Engineer: The target is a bacterial EF-hand domain-containing protein: MIDYTKFDVMFMDEVIASVDLKPEGSDKPYVINYIKGFNKQFSPDSEGYITKEELERWLKWRVFPSTRVNAKELLAKLGLNNYNRWAIVRKTHGVMADDEIWIRFKGETLKHRDVTLRKYLYYPEEA

The starting design is an 81-residue minibinder: MSDYYKELSKEDIEKIAKKLIKEYLKEYGLSDLAEEIVNELKKELKDINSAFSFLNSKFNDDLFMIYFYALLDKAVEKLKQ

Predicted structure:
């Protein structure tokens, strides 16, 4: 029941943007930013759509690069045979070690504590 | 993840990939290449893993792979109903 074509961009447990990768009536992703200023995630046009290039740039930001020394080991831990950014993001929820941003797919009830790579930092009483 | 798609036949996978290849190339004005790429797919396709490898190397495109995964997920969900 998880719809991987729709997700919220999260900052810890706050929704800061929503994304629809397959909106009805368009072949371009549809986004809503709930945060303005420097934390704004996307720059949609006047109708709410972003370009393929903007989506790709955002995804590149949220996954480890294919050239990482231990990339094959990381893929194996994720149960993946091939490097593909979308396959990785579906597994990691876009979590990176250097910030609090991640994505929550439609139908998921996950919290930041469930996905963070830095649980000891943010939730020391649970570690 | 490969186990999630194991119930899909080679024919189902090929049909989904062929349709997406044609639609994707048409969007970029490259419809002339569709037959050649579909023929290459038919030669390479054995299972879901070979499909992923072929499509990922041939297109190397996040949106293409997003659509492919979405169609595969929908096909698996229909089998469970």
């Amino acid at each position: 029941m998880i719809d991987y074509t729709k997700f919220d961009v999260m900052f810890m447990d706050e929704v800061i943007a929503s994304v629809d990768l397959k909106p009805e009536g368009s072949d371009k992703p549809y986004v809503i930013n709930y945060i303005k200023g420097f934390n704004k995630q996307f720059s949609p046009d006047s109708e709410g759509y972003i370009t393929k290039e903007e989506l790709e740039r955002w995804l590149k930001w949220r996954v480890f690069p294919s050239t990482r020394v231990n990339a094959k080991e990381l893929l194996a831990k994720l149960g993946l045979n091939n490097y593909n950014r979308w396959a990785i993001v579906r597994k990691t929820h876009g979590v990176m070690a250097d910030d609090e941003i991640w994505i929550r797919f439609k139908g998921e009830t996950l919290k930041h504590r469930d996905v963070t790579l830095r649980k000891y930092l943010y939730y020391p009483e649970e570690a | 993840m490969s186990d999630y798609y194991k119930e899909l036949s080679k024919e189902d996978i090929e049909k989904i990939a062929k349709k997406l290849i044609k639609e994707y190339l048409k969007e970029y004005g490259l419809s002339d290449l569709a037959e050649e790429i579909v023929n290459e797919l038919k030669k390479e396709l054995k299972d879901i893993n070979s499909a992923f490898s072929f499509l990922n190397s041939k297109f190397n495109d996040d949106l293409f792979m997003i659509y492919f995964y979405a169609l595969l997920d929908k096909a698996v969900e229909k089998l469970k109903q």

How does it sit on the target?

Analyst: All structures and binding outcomes here are computed, not measured. The binder leans mainly on helix 5, where L63 rests against target K52, I66 against target L21 and W86, Y67 against target K22, and Y69 against target W86, A87 and R90. Binder D61, in the preceding loop, forms a salt bridge with target K52, while binder D62 and D73 pair with target R85 and R90. From helix 4, binder N49, S53 and N56 hydrogen-bond to the target loop spanning N81 to N84.

Engineer: What does E77Y do?

Analyst: It is predicted to improve binding. The helix 5 glutamate has no steady partner, whereas tyrosine lies against target M1, plausibly adding nonpolar contact. Binder Y67 also moves its hydrogen bond from the backbone of target D27 to that of target L21. This mutant becomes the incumbent, the best design so far and the base for further edits.

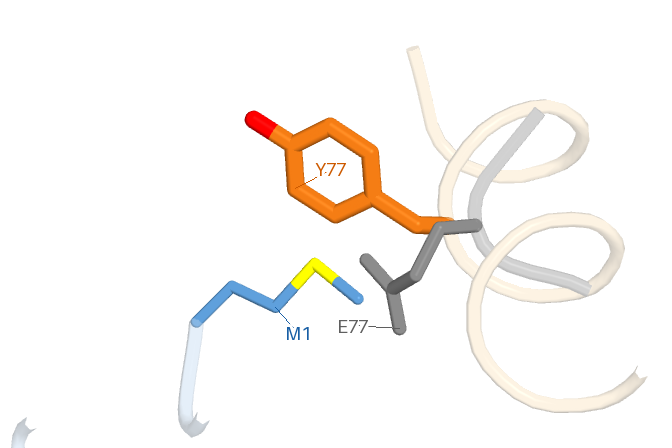
E77Y beside target M1, with the old side chain gray, the new one orange and target residues blue. These views use one predicted model apiece and draw its polar contacts as dashes; the text follows the consensus of the predictions, so the two can differ.

Engineer: And Y77R at the same position?

Analyst: That mutant comes out behind in the prediction. Arginine still touches target M1, but binder Y67 loses its bond to the target L21 backbone. An aromatic ring may suit methionine better than a flexible, charged chain does. Y77 stays.

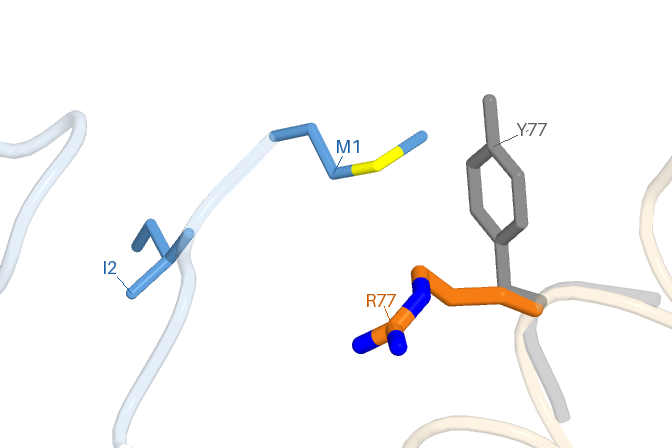
Y77R with target M1 and I2.

Engineer: How does Y67F fare?

Analyst: It is expected to be a far weaker binder. In the incumbent, this helix 5 tyrosine lies against target K22 and hydrogen-bonds to the target L21 backbone. Phenylalanine lacks only the hydroxyl, yet the mutant cannot be placed reliably, which suggests that this group helps seat the helix.

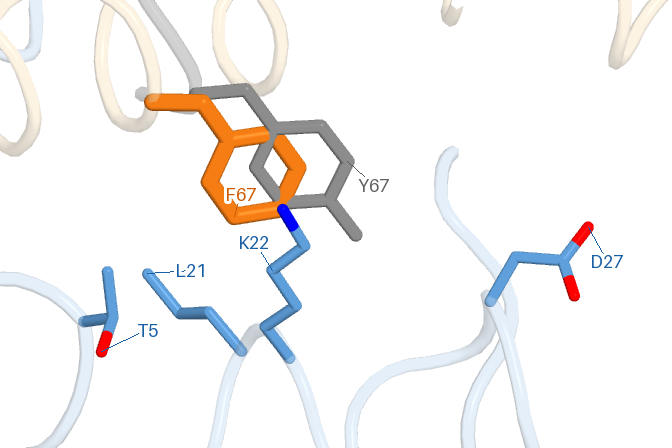
Y67F with target T5, L21, K22 and D27.

Engineer: What about D61L, in the loop?

Analyst: It is predicted to impair binding severely. Leucine cannot make the aspartate's salt bridge with target K52, and no dependable arrangement of the complex emerges. Losing that charge pair is a likely cause.

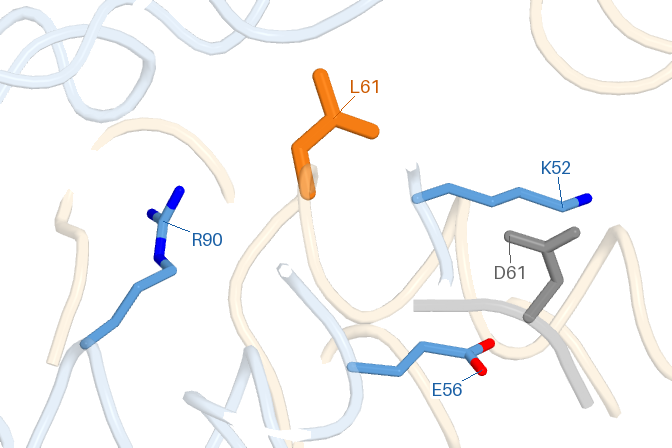
D61L laid onto the earlier design's pose, with target K52, E56 and R90.

Engineer: What happens with M65Q?

Analyst: The mutant is far inferior by the score. The helix 5 methionine rests against target N84, and with glutamine the binder's placement becomes uncertain. The two side chains are similar in length, so methionine's nonpolar character is probably what counts.

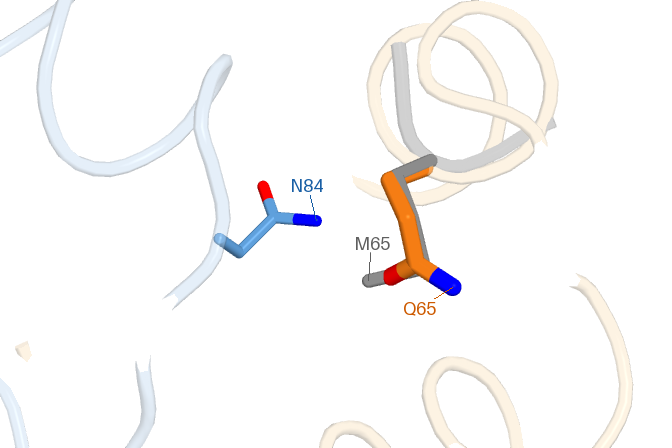
M65Q laid onto the earlier design's pose, with target N84.

Engineer: How does D61N compare with the incumbent?

Analyst: It comes out far behind in the prediction, with no trustworthy pose. Asparagine keeps roughly the aspartate's shape but drops its charge, which points to the salt bridge with target K52 as the important feature.

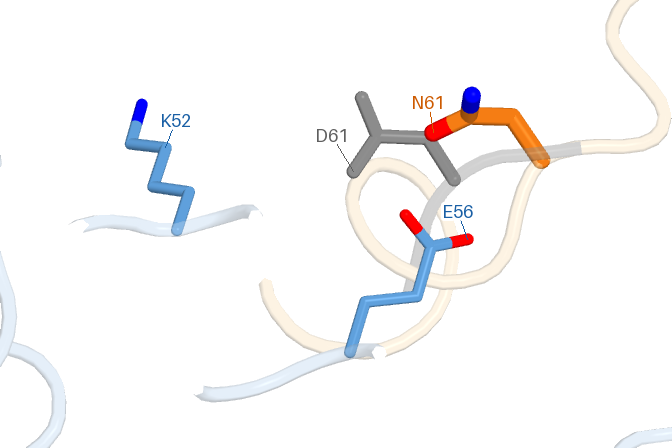
D61N with target K52 and E56.

Engineer: And E27K, on helix 2?

Analyst: This edit is expected to reduce affinity. The glutamate sits near the like-charged target D27, and lysine replaces that repulsion with a salt bridge to target E53. However, the binder shifts, and its Y28, N49 and N56 lose hydrogen bonds to target K52, N81 and the Y83 backbone, respectively. New packing by binder D62, L63 and I66 apparently does not make up for them.

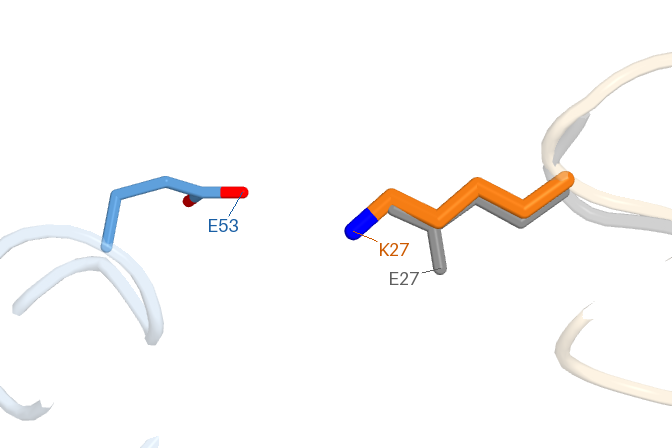
E27K with target E53, the old binder laid onto the new pose.

Engineer: What comes of A70D?

Analyst: The mutant is expected to be a stronger binder. On helix 5, alanine only grazes target T5, while aspartate sits against it and forms a salt bridge with target K22. That seems to outweigh both the nearby negative charge of target D3 and a lost hydrogen bond between binder Y5 and target R90. The incumbent is now E77Y+A70D.

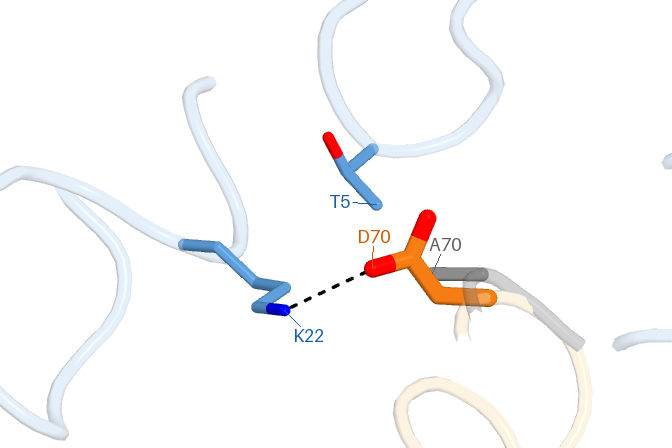
A70D with target T5 and K22.

Engineer: What does Y69T do?

Analyst: It comes out about level in the prediction. Threonine keeps the tyrosine's contacts with target W86 and R90 and gives up target A87, so the ring appears dispensable. The incumbent is unchanged.

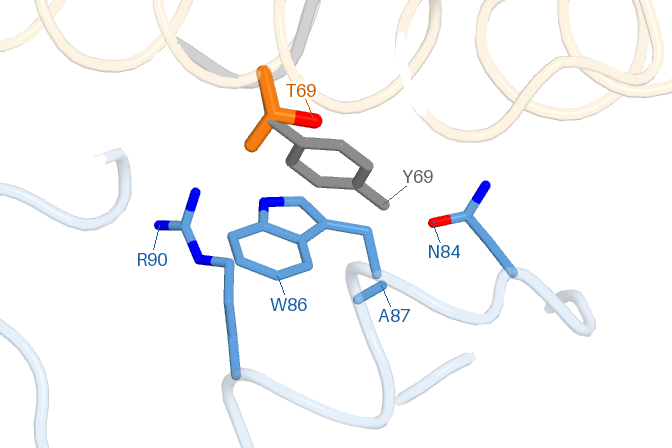
Y69T with target N84, W86, A87 and R90.

Engineer: And S53I, on helix 4?

Analyst: It is expected to reduce affinity sharply. Serine hydrogen-bonds to target N82, and with isoleucine the binder finds no convincing seat. A branched, nonpolar side chain may fit poorly against this polar loop.

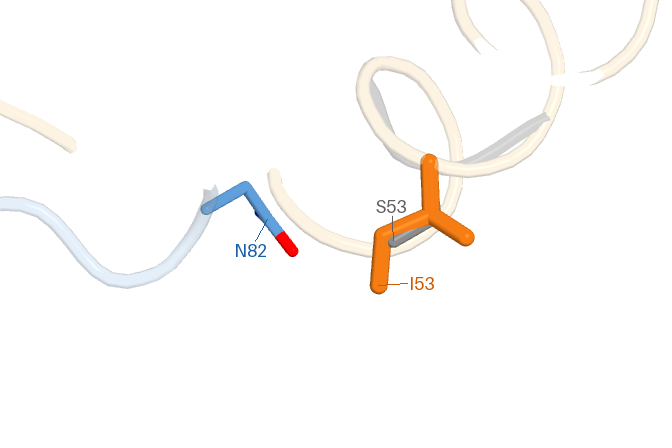
S53I laid onto the earlier design's pose, with target N82.

Engineer: How about Y69W?

Analyst: By the score it is far inferior. Tryptophan touches target W86, A87 and R90 just as tyrosine does, so the contacts do not explain the drop. The larger ring may simply be hard to accommodate.

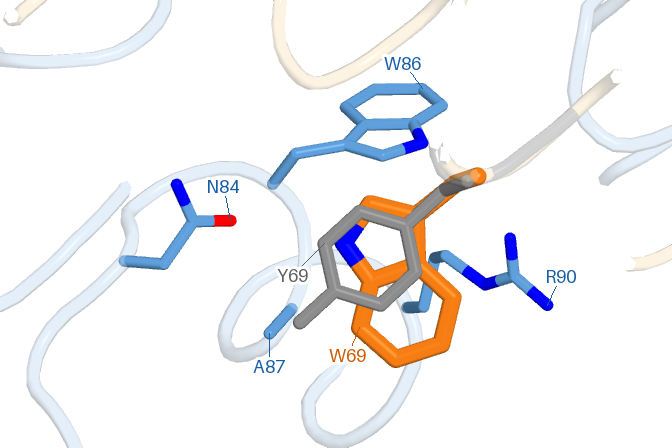
Y69W with target N84, W86, A87 and R90.

Engineer: Back in the loop, what about D61S?

Analyst: It is predicted to impair binding. Serine only brushes target E56, the salt bridge to target K52 is gone, and binder L63 loses contact with target P29. Leucine, asparagine and serine all lack the negative charge, which likely explains why none matches aspartate.

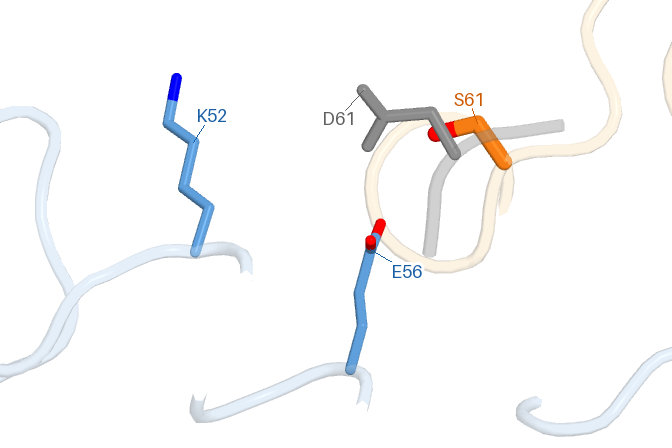
D61S with target K52 and E56.

Engineer: Where does S53Q land?

Analyst: Predicted binding is about the same, and the edit is not kept. Glutamine trades the hydrogen bond to target N82 for a glancing contact. That bond therefore looks optional, and isoleucine's trouble more likely lies in its branching or nonpolar character.

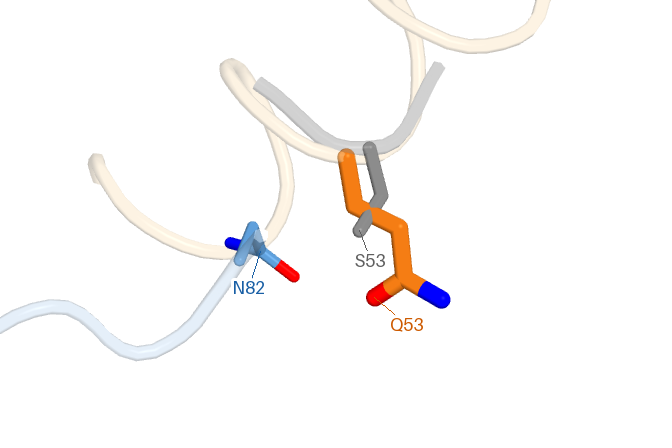
S53Q with target N82.

Engineer: What is the result for Y69L?

Analyst: It comes out ahead in the prediction. Leucine keeps contact with target A87 and R90 but lets go of target W86. Meanwhile binder F52 settles against target N82 and N84, and binder Y5 regains its hydrogen bond to target R90. A medium-sized nonpolar side chain may let its neighbours approach the target. The incumbent becomes E77Y+A70D+Y69L.

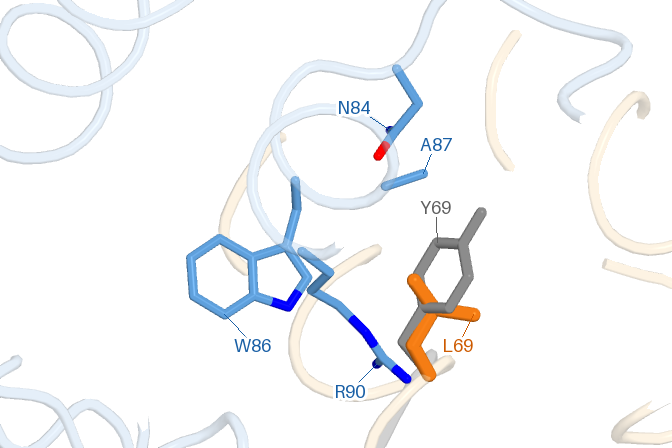
Y69L with target N84, W86, A87 and R90.

Engineer: And S53I on this incumbent?

Analyst: Again the mutant is expected to be a much weaker binder, and its placement is unresolved. Here serine makes only faint contact with target N82 to begin with, which again implicates isoleucine itself more than a lost bond.

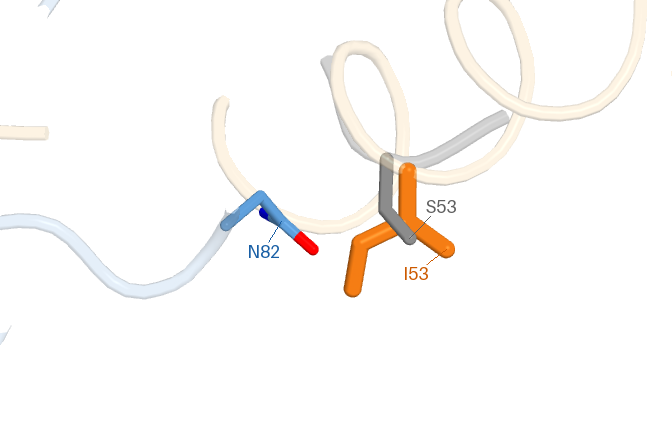
S53I laid onto the pose of the earlier design carrying L69, with target N82.

Engineer: What does L63I do on helix 5?

Analyst: It is predicted to impair binding greatly. Both isomers touch target K52 and L55. Binder D62 gains contact with target E56, and binder D61 now lies near that same negative charge. Branching closer to the backbone might nudge these acids together, but the contacts hardly account for so large a loss.

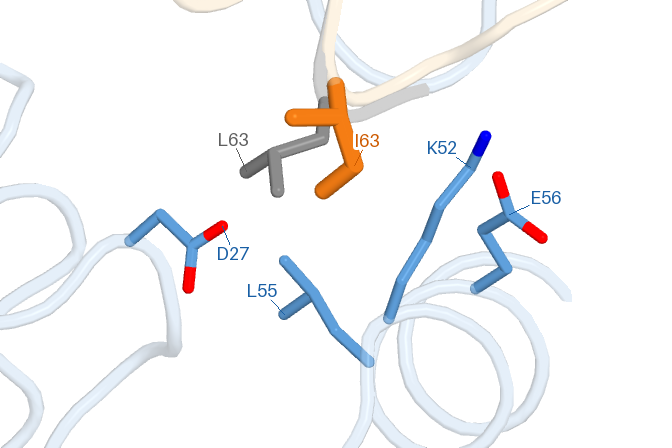
L63I with target D27, K52, L55 and E56.

Engineer: And I66A?

Analyst: This mutant comes out far behind in the prediction. Isoleucine spans target L21 and W86, whereas alanine reaches only the tryptophan. Binder L63 and Y67 pick up contacts with target L21, and binder D62 with target R85, but the hydrophobic patch is probably left underfilled.

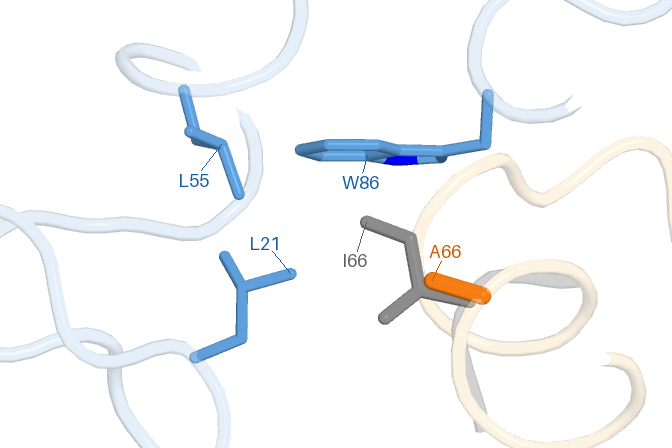
I66A with target L21, L55 and W86.

Engineer: How does M65N fare?

Analyst: It is expected to reduce affinity. Asparagine still touches target N84, but binder F52 comes away from target N82 and N84, and binder N49 loses its hydrogen bond to target N81. Binder D62 and L69 gain packing against target R85 and W86, evidently too little to compensate. As with glutamine, an amide seems a poor substitute for methionine.

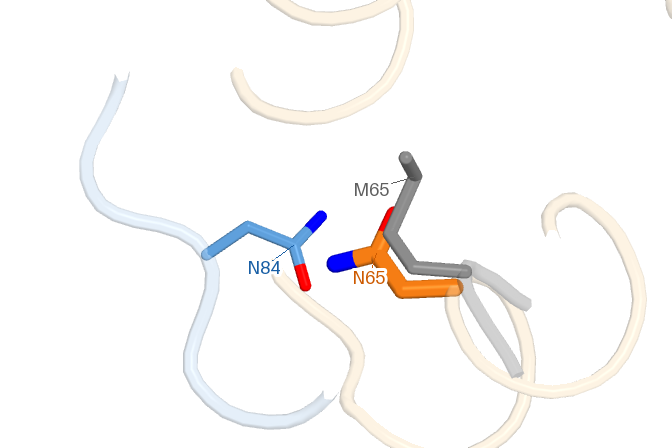
M65N with target N84.

Engineer: Which design is best overall?

Analyst: E77Y+A70D+Y69L, which has a confidently predicted interface and is expected to be a far stronger binder than the starting design. Its sequence is: MSDYYKELSKEDIEKIAKKLIKEYLKEYGLSDLAEEIVNELKKELKDINSAFSFLNSKFNDDLFMIYFLDLLDKAVYKLKQ

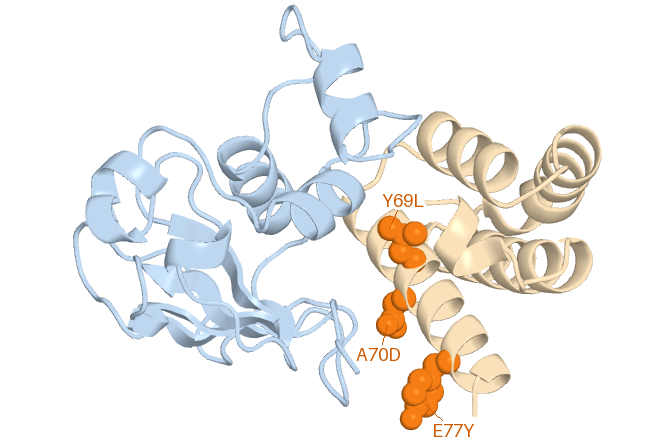
The whole final complex, with the target pale blue, the binder pale orange and the side chains that differ from the start as orange spheres.

Engineer: What does this target want from a binder?

Analyst: The predictions favor a closely fitted nonpolar face on binder helix 5: leucine at 63 against target K52 and L55, methionine at 65 against target N84, isoleucine at 66 across target L21 and W86, and leucine at 69 against target A87 and R90. They also favor tyrosine at 67, hydroxyl included, and at 77 beside target M1.

Around that face, they favor acids opposite the target's basic residues, particularly binder D61 at target K52 and binder D70 at target K22. The salt bridges of binder D62 and D73 and the hydrogen bonds of binder Y28, N49 and N56 also appear in the final model, though no edit tests them directly.

They disfavor removing the charge at binder position 61, isoleucine at 53 or 63, amides at 65, alanine at 66, phenylalanine at 67, tryptophan at 69 and arginine at 77. They also weigh against lysine at 27, where a new charge pair comes with a shifted binder and lost hydrogen bonds.